# Tuning a minibinder against an Imm51 family immunity protein

The target was an Imm51 family immunity protein from Actinomycetes, possibly a single domain of it: MAESIQVHRVPRQGYDCTFYCGALGADAAIHHEGHEPNGYFLEGLLRYLDPDLAEAVELDSEAGMFSVFGKRRQMKKVQRLLSPYLHDGDRVTTALRAAEAENFQFDD

The starting design was a 75-residue minibinder: RERLSREEMPARFRELRALLAEAGSALARGGEGVEEILRRVEEIIARLSPEEREDFYAYMGHLYEFILRAYRELQ

Predicted starting complex, target first:
Amino acid sequence: MAESIQVHRVPRQGYDCTFYCGALGADAAIHHEGHEPNGYFLEGLLRYLDPDLAEAVELDSEAGMFSVFGKRRQMKKVQRLLSPYLHDGDRVTTALRAAEAENFQFDD
Amino acid sequence: RERLSREEMPARFRELRALLAEAGSALARGGEGVEEILRRVEEIIARLSPEEREDFYAYMGHLYEFILRAYRELQ
Repeated sequence: MAESIQVHRVPRQGYDCTFYCGALGADAAIHHEGHEPNGYFLEGLLRYLDPDLAEAVELDSEAGMFSVFGKRRQMKKVQRLLSPYLHDGDRVTTALRAAEAENFQFDD
Repeated sequence: RERLSREEMPARFRELRALLAEAGSALARGGEGVEEILRRVEEIIARLSPEEREDFYAYMGHLYEFILRAYRELQ
């Protein structure tokens, strides 16, 4: 299974950006901070890192899969923003604690 | 002949999307149980009309193909 976020053309519709959850390298750090390392969590991380982008794209995630849809440029940006977090527990921990200090709600 | 709009496709194919997401997650964890999930997916696809199947492949065929490739590489 791919360990990176995938960007695919959806003919006549646009592009999606997907990642199958279940064995993120950051899973333990996400659990330790009180979250489930699923597709909804990654949507929350996107909203924290770039709220304007998150508002502009279509959010289509499941528990087992992060998935968003939109224009190619938007999907490549989502890929660039989230990829550093998937397998880096320290980076995730830093972001989650910064977000908590800001009263950001990942699960909303 | 009639094609679903992109907005209609998530509701129409919700079960298939959930199963494929579950299959991908299972593969990410090493593949235990994925064969039963894919068998269910195949059962549902087999009952689709030709037009529904075309819509399914247009909407999420890339997801299905990716999952099948990952499954074969695990074998």

The site spanned the target's strands, including Asp16, Tyr20, Met65 and Ser67, an acidic stretch from Glu58 to Glu62, and a neighbouring patch around Met1, Cys21 and Gly22. The binder faced it with its N-terminal loop and its first and third helices.

Every structure and outcome here was computed, and none was measured. Each mutant was made from the running best, initially the starting design, and compared with it.

## 1. Methionine 9 to glutamine, alanine 70 to leucine

In the binder's loop, Met9 had no lasting target contact, while Ala70 in helix 3 grazed target Met1. Predicted binding improved under these substitutions, and both were carried forward.

Gln9 also stayed clear of the target, but Leu70 packed against target Met1 and Ala2. Binder Arg3 gained salt bridges to target Glu58 and Asp60. Leucine's longer nonpolar reach may have helped, though neither substitution was tested alone.

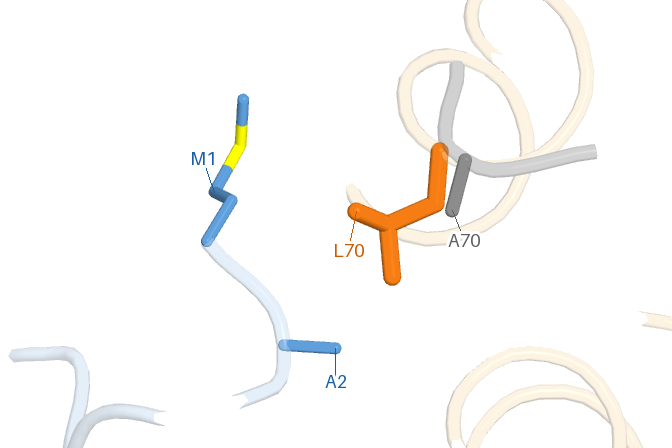
Alanine 70 to leucine beside target Met1 and Ala2, with the old side chain gray, the new one orange and target residues blue. In every panel, a dashed line is a polar contact in that particular model; a bond that most other predictions lack is treated as absent in the text.

## 2. Arginine 6 to tyrosine, histidine 62 to asparagine

The binder's loop residue Arg6 formed salt bridges with target Asp60 and Glu62. His62, in helix 3, lay against target Val10 and hydrogen-bonded to Asp16. This mutant showed greatly reduced predicted binding and was dropped.

No reliable complex emerged. Tyrosine lacks arginine's charge and asparagine is shorter than histidine, so either could have broken a polar anchor.

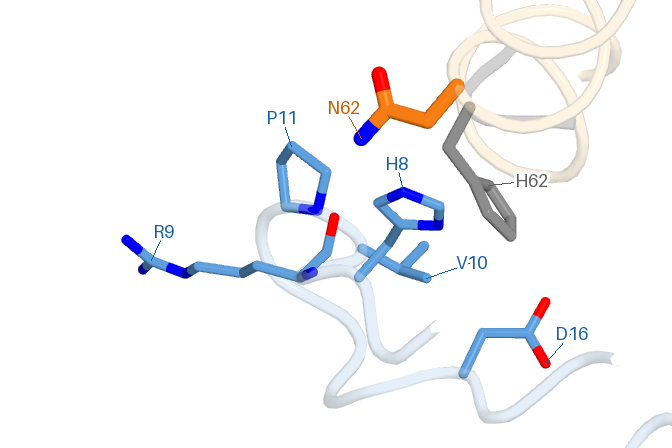
Histidine 62 to asparagine, overlaid on the earlier pose near target His8, Val10 and Asp16.

## 3. Alanine 58 to glutamate, leucine 63 to phenylalanine

In binder helix 3, Ala58 brushed target Val10 and Gln13, and Leu63 rested on target Met65. The calculations indicated that these substitutions strongly disfavored complex formation, so neither was kept.

The binder's placement became uncertain. A rigid ring may have crowded target Met65, or the added negative charge may have suited this acidic target poorly.

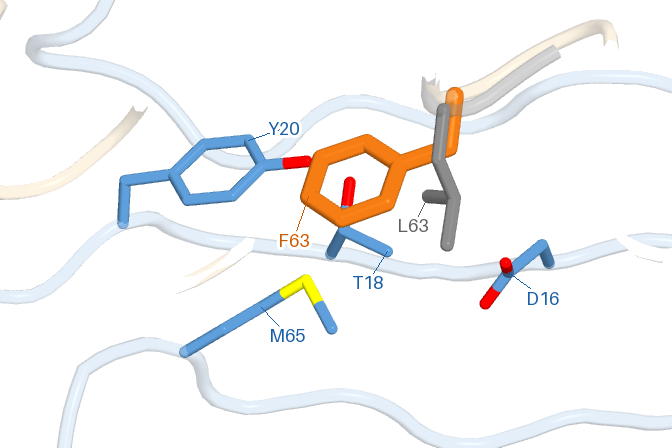
Leucine 63 to phenylalanine, overlaid on the earlier pose near target Thr18, Tyr20 and Met65.

## 4. Glycine 24 to alanine, isoleucine 67 to aspartate

Both binder residues faced target Tyr20: Gly24 skimmed it from helix 1, and Ile67 packed against it from helix 3. With these substitutions, the binder's predicted hold loosened sharply, and the running best stood.

No dependable pose remained. Aspartate put a charge where a nonpolar side chain had covered the ring, a likely penalty, although alanine may also have lacked room.

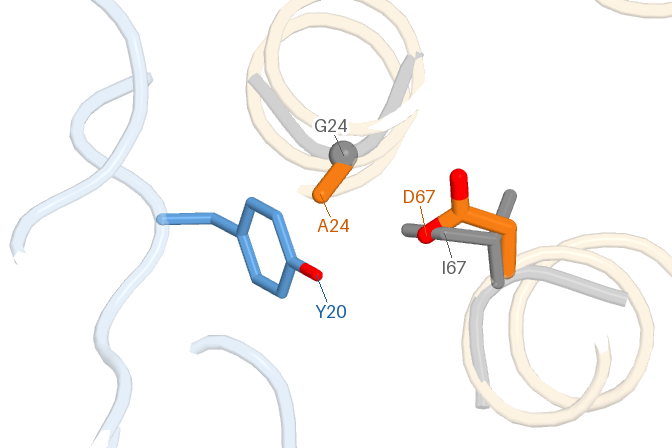
Glycine 24 to alanine and isoleucine 67 to aspartate, overlaid on the earlier pose around target Tyr20.

## 5. Arginine 3 to asparagine, isoleucine 67 to tyrosine

The binder's loop residue Arg3 paired with target Glu58 and Asp60 and leaned on Phe69, while binder Ile67 covered target Tyr20. This mutant was predicted to bind far worse and was set aside.

Its position on the target was unresolved. Asparagine cannot form salt bridges, and tyrosine may have been too bulky at position 67.

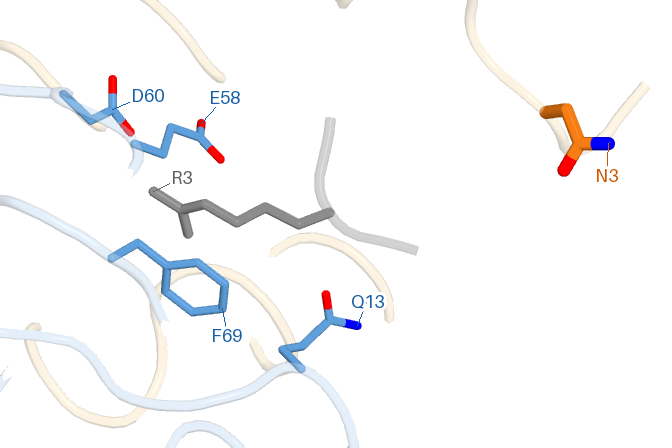
Arginine 3 to asparagine, overlaid on the earlier pose near target Glu58, Asp60 and Phe69.

## 6. Arginine 3 to isoleucine

Here only binder Arg3 changed, the partner of target Glu58, Asp60 and Phe69. Relative to the running best, isoleucine made a much poorer predicted binder and was not retained.

No convincing complex formed. This substitution isolated the importance of Arg3, probably because its long, positive side chain complemented the target's carboxylates.

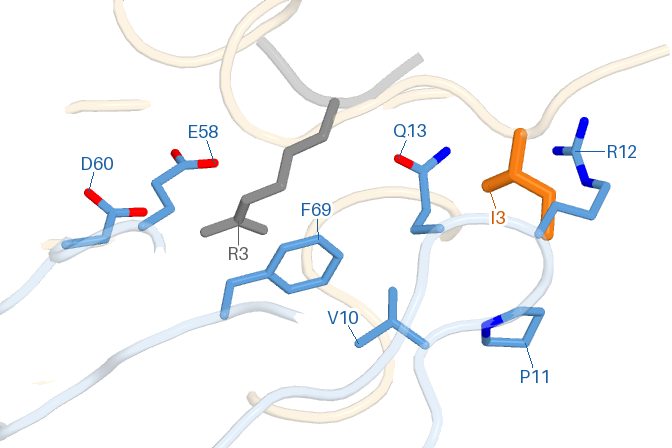
Arginine 3 to isoleucine, overlaid on the earlier pose near target Gln13, Glu58, Asp60 and Phe69.

## 7. Leucine 20 to glycine, leucine 70 to alanine

Binder Leu20, in helix 1, lightly touched target Tyr20, and binder Leu70 lay on target Met1 and Ala2. Predicted binding was severely impaired, and the mutant was discarded.

The pose became unreliable. Since the starting design had docked with Ala70, suspicion fell more on glycine, which removes packing and tends to destabilize helices.

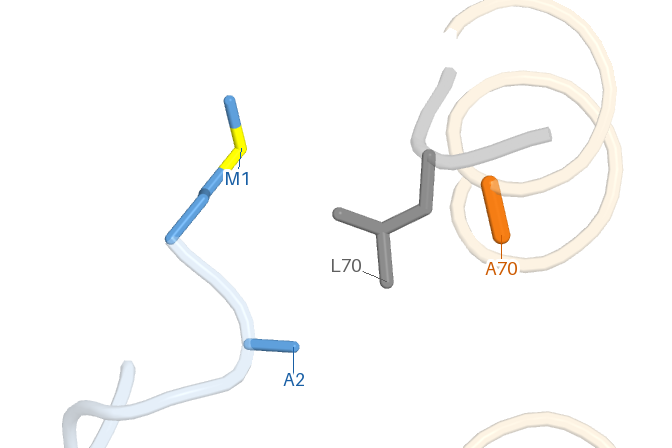
Leucine 70 to alanine, overlaid on the earlier pose beside target Met1 and Ala2.

## 8. Arginine 29 to tyrosine, glutamate 73 to lysine

Arg29 in binder helix 1 rested against target Gly22, and Glu73 in helix 3 just reached target Met1. The mutant showed much weaker predicted binding and went no further.

It had no trustworthy pose. These modest contacts did not explain so large a loss.

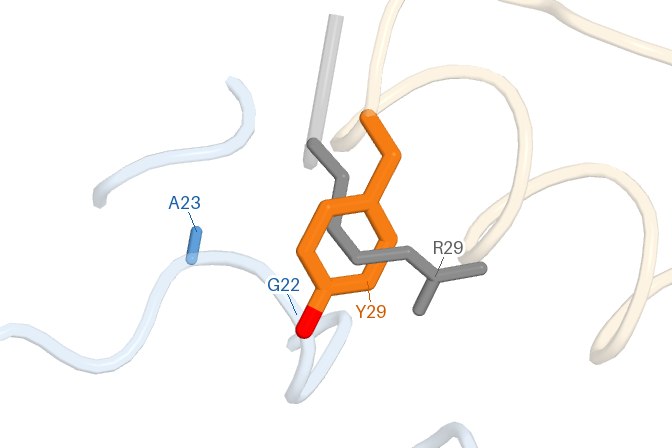
Arginine 29 to tyrosine beside target Gly22 and Ala23.

## 9. Glutamate 2 to leucine

Glu2, in the binder's loop, made only glancing contact with target Gln13. The calculations indicated that leucine was roughly neutral toward complex formation, so the running best kept glutamate.

Leu2 touched target Gln13 just as lightly, suggesting that this position was too peripheral for its chemistry to matter much.

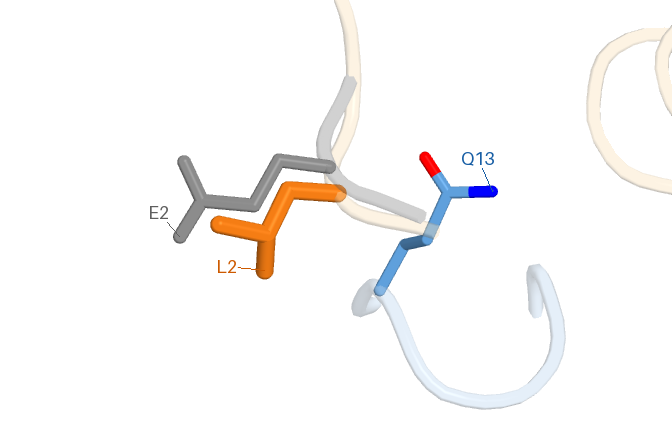
Glutamate 2 to leucine beside target Gln13.

## 10. Glutamate 7 to proline, phenylalanine 66 to aspartate

The binder's loop residue Glu7 had no persistent target contact, whereas Phe66 in helix 3 packed against target Gln6, His8 and Tyr20. With these substitutions, the predicted hold tightened, and the mutant became the running best.

Asp66 hydrogen-bonded to target Tyr20, against which binder Leu63 and Leu70 now packed too, although binder Arg3 lost its salt bridge to target Asp60. Pro7 stayed off the target. Closer packing around the tyrosine or a stiffer loop could have been responsible.

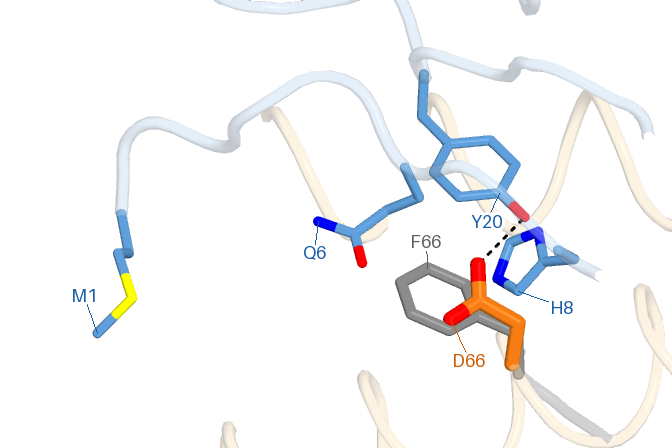
Phenylalanine 66 to aspartate among target Met1, Gln6, His8 and Tyr20.

## 11. Arginine 3 to phenylalanine, glycine 24 to leucine

Binder Arg3 now only grazed target Glu58, and binder Gly24 still skimmed target Tyr20. The mutant was predicted to bind far worse, and neither substitution was kept.

No clear docking emerged. The loop had lost a positive charge, and leucine may have demanded space that glycine had left for the tyrosine.

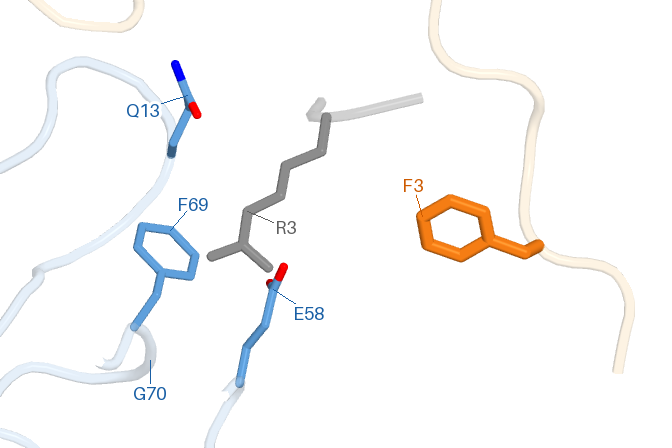
Arginine 3 to phenylalanine, overlaid on the earlier pose near target Gln13, Glu58 and Phe69.

## 12. Arginine 6 to serine, alanine 58 to glycine

Binder Arg6 hydrogen-bonded to target Gln13, and binder Ala58 brushed target Val10, Arg12 and Gln13. Relative to the running best, this mutant was a far poorer predicted binder and was dropped.

Ser6 made no lasting contact, Gly58 stayed marginal, and binder Leu63 slipped off target Tyr20. Serine was probably too short to anchor the loop, while glycine may have loosened helix 3.

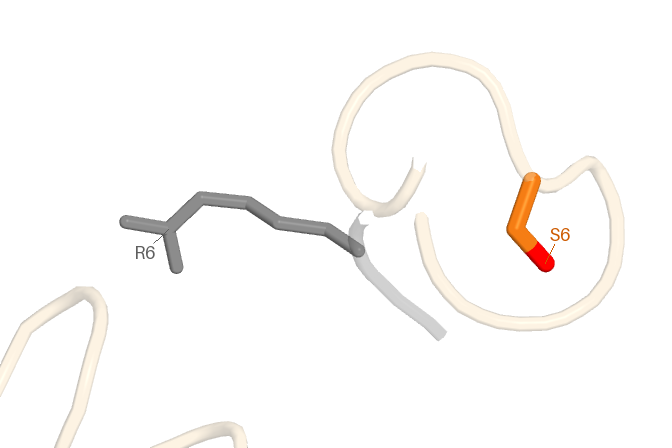
Arginine 6 to serine, with the old binder overlaid on the new pose and no target residue near enough to draw.

## 13. Alanine 21 to serine, histidine 62 to serine

Ala21 in binder helix 1 sat against target Glu62 and Met65, while binder His62 touched target Val10 and hydrogen-bonded to Asp16. Predicted binding was heavily impaired, leaving the running best unchanged.

The complex was poorly defined. Ser62 probably could not reach target Asp16, and Ser21 brought a hydroxyl into a close, partly nonpolar contact.

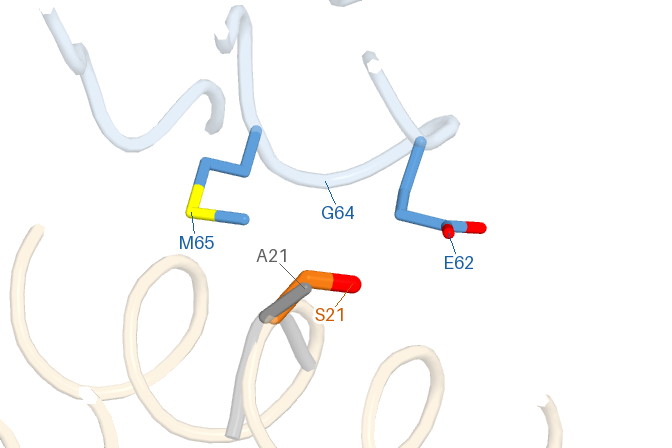
Alanine 21 to serine beside target Glu62, Gly64 and Met65.

## 14. Arginine 3 to phenylalanine, alanine 28 to glutamine

Binder Arg3 grazed target Glu58, and Ala28 in helix 1 lightly met target Tyr20, Gly22 and Ala23. The mutant showed reduced predicted binding and was not kept.

Gln28 hydrogen-bonded to the backbone of target Ala2 and Tyr20, but Phe3 found no stable partner. The new bonds apparently did not compensate for losing arginine. Because a pose survived with Phe3 here, Leu24 probably contributed to the larger loss in mutant 11.

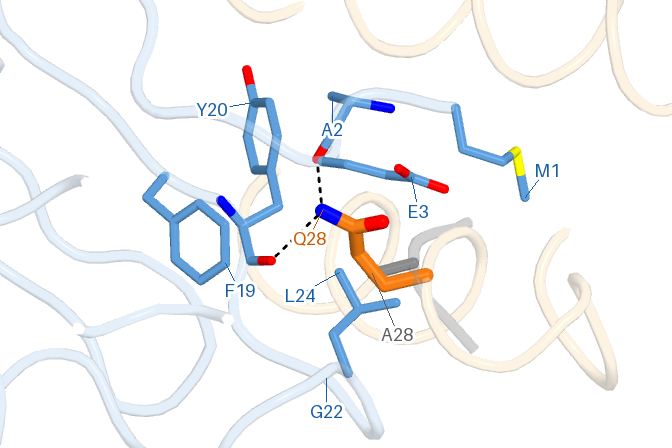
Alanine 28 to glutamine near target Ala2, Tyr20 and Gly22.

## 15. Arginine 17 to tyrosine, leucine 63 to phenylalanine

Arg17 in binder helix 1 formed salt bridges with target Asp60 and Glu62 and hydrogen-bonded to Ser67 and the Asp60 backbone. Binder Leu63 packed against target Tyr20 and Met65. The calculations indicated that this pair strongly disfavored complex formation, and it was discarded.

No credible pose was found. Tyrosine could hardly reproduce arginine's charged network, and Phe63, shared with mutant 3, may have added crowding.

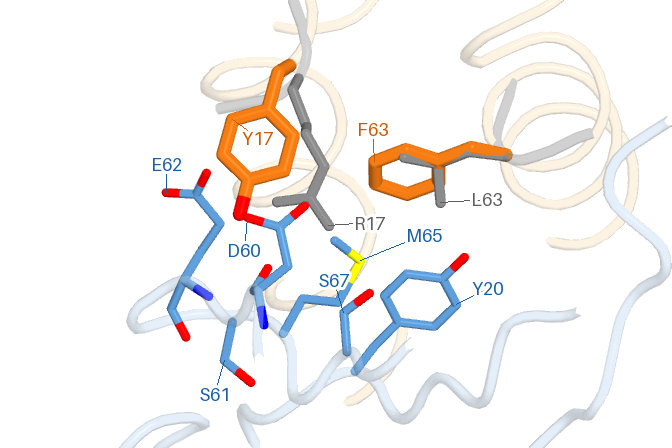
Arginine 17 to tyrosine and leucine 63 to phenylalanine, overlaid on the earlier pose near target Tyr20, Asp60, Glu62 and Met65.

## 16. Arginine 17 to lysine, alanine 21 to arginine

Binder Arg17 engaged target Asp60, Glu62 and Ser67, and one helical turn away Ala21 nestled against target Glu62 and Met65. With these substitutions, the predicted hold loosened drastically, so the running best remained.

Docking became uncertain despite the extra positive charge. Lysine lacks arginine's planar spread of hydrogen-bond donors, and Arg21 may simply not have fitted.

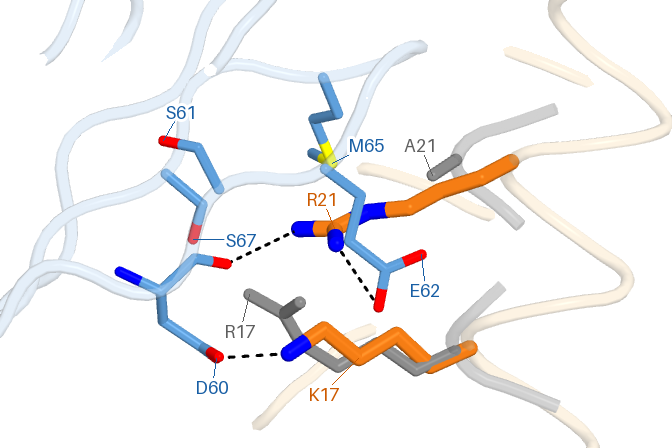
Arginine 17 to lysine and alanine 21 to arginine near target Asp60, Glu62, Met65 and Ser67.

## 17. Arginine 1 to glutamate, leucine 70 to proline

The binder's terminal Arg1 had no regular target partner, and its Leu70 lay against target Tyr20. This mutant was predicted to bind better, and both substitutions were carried forward.

Glu1 brushed target Lys71, and Pro70 packed on target Met1. Binder Arg6 gained a salt bridge to target Asp16, while binder Asp66 lost its hydrogen bond to target Tyr20. Proline usually disturbs helices, so the gain may have reflected a shifted fit, but neither substitution could be credited alone.

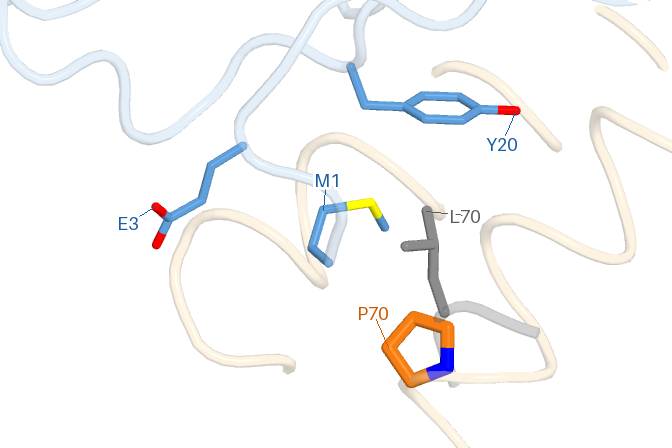
Leucine 70 to proline near target Met1, Glu3 and Tyr20.

## 18. Leucine 4 to histidine, alanine 21 to asparagine

The binder's loop residue Leu4 packed along target Phe69, Gly70 and Lys71, and binder Ala21 met target Glu62 and Met65. Relative to the running best, this was a much poorer predicted binder, and it was set aside.

No reliable arrangement emerged. Both substitutions made packing residues more polar, and asparagine may also have been too large for position 21.

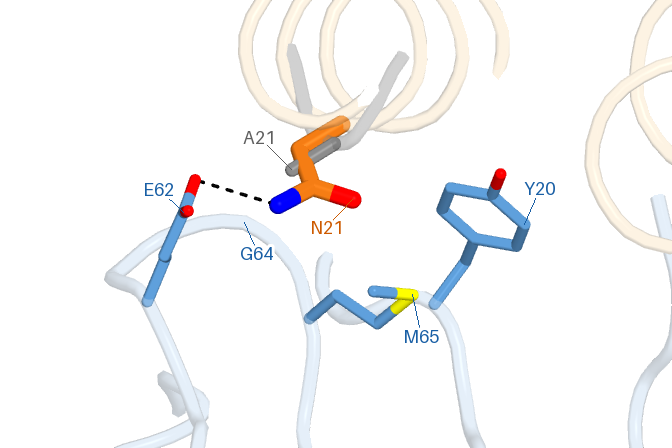
Alanine 21 to asparagine near target Tyr20, Glu62, Gly64 and Met65.

## 19. Serine 25 to phenylalanine

Ser25 in binder helix 1 hydrogen-bonded to the backbone of target Cys21 and touched target Gly64. Predicted binding improved under this substitution, which was kept.

Phe25 spread across target Cys21, Gly22 and Gly64, and binder Arg14 gained a salt bridge to target Asp60. Glycines leave backbone exposed, and covering it with a flat ring probably outweighed the lost hydrogen bond.

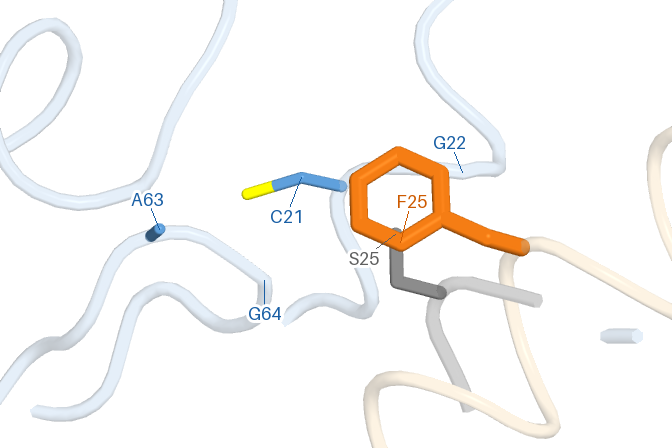
Serine 25 to phenylalanine against target Cys21, Gly22, Ala63 and Gly64.

## What this target wants from a binder

The overall best was mutant 19, carrying Glu1, Pro7, Gln9, Phe25, Asp66 and Pro70: EERLSRPEQPARFRELRALLAEAGFALARGGEGVEEILRRVEEIIARLSPEEREDFYAYMGHLYEDILRPYRELQ

Its modelled interface was confident, and its predicted binding far exceeded that of the starting design.

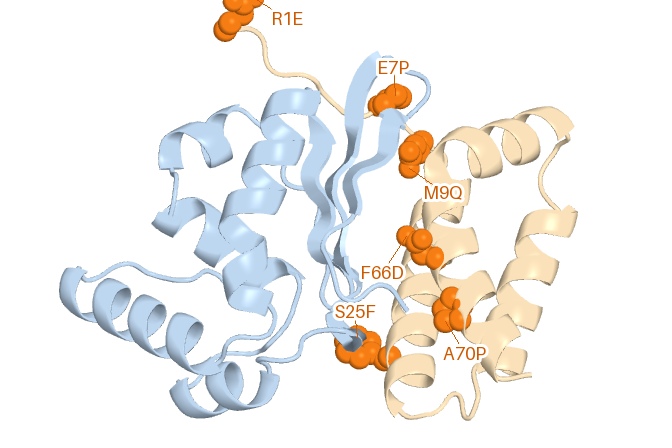
The whole final complex, with the target pale blue, the binder pale orange and side chains that differ from the start as orange spheres.

The predictions favored arginines facing the target's acidic surface. Binder Arg6, Arg14 and Arg17 converged on target Asp60, with Arg6 also reaching Asp16 and Arg17 reaching Glu62. Binder Arg3, which ended up against target Ala56 and Val57, was also worth keeping, as was His62 with its hydrogen bond to target Asp16.

Elsewhere they favored nonpolar side chains sized to the space: binder Leu20 and Ile67 against target Tyr20, Leu63 against target Thr18 and Met65, Leu4 along target Phe69, and Pro70 on target Met1. An aromatic ring suited binder position 25, over the target's glycines, while positions 21 and 24 appeared to need small residues.

The predictions argued against replacing binder arginines 3, 6 and 17 or His62, enlarging positions 21, 24 or 63, putting a charge or a ring at 67, and introducing glycine into the helices. Most of these cautions came from paired substitutions, and only the effects at positions 2, 3 and 25 were isolated.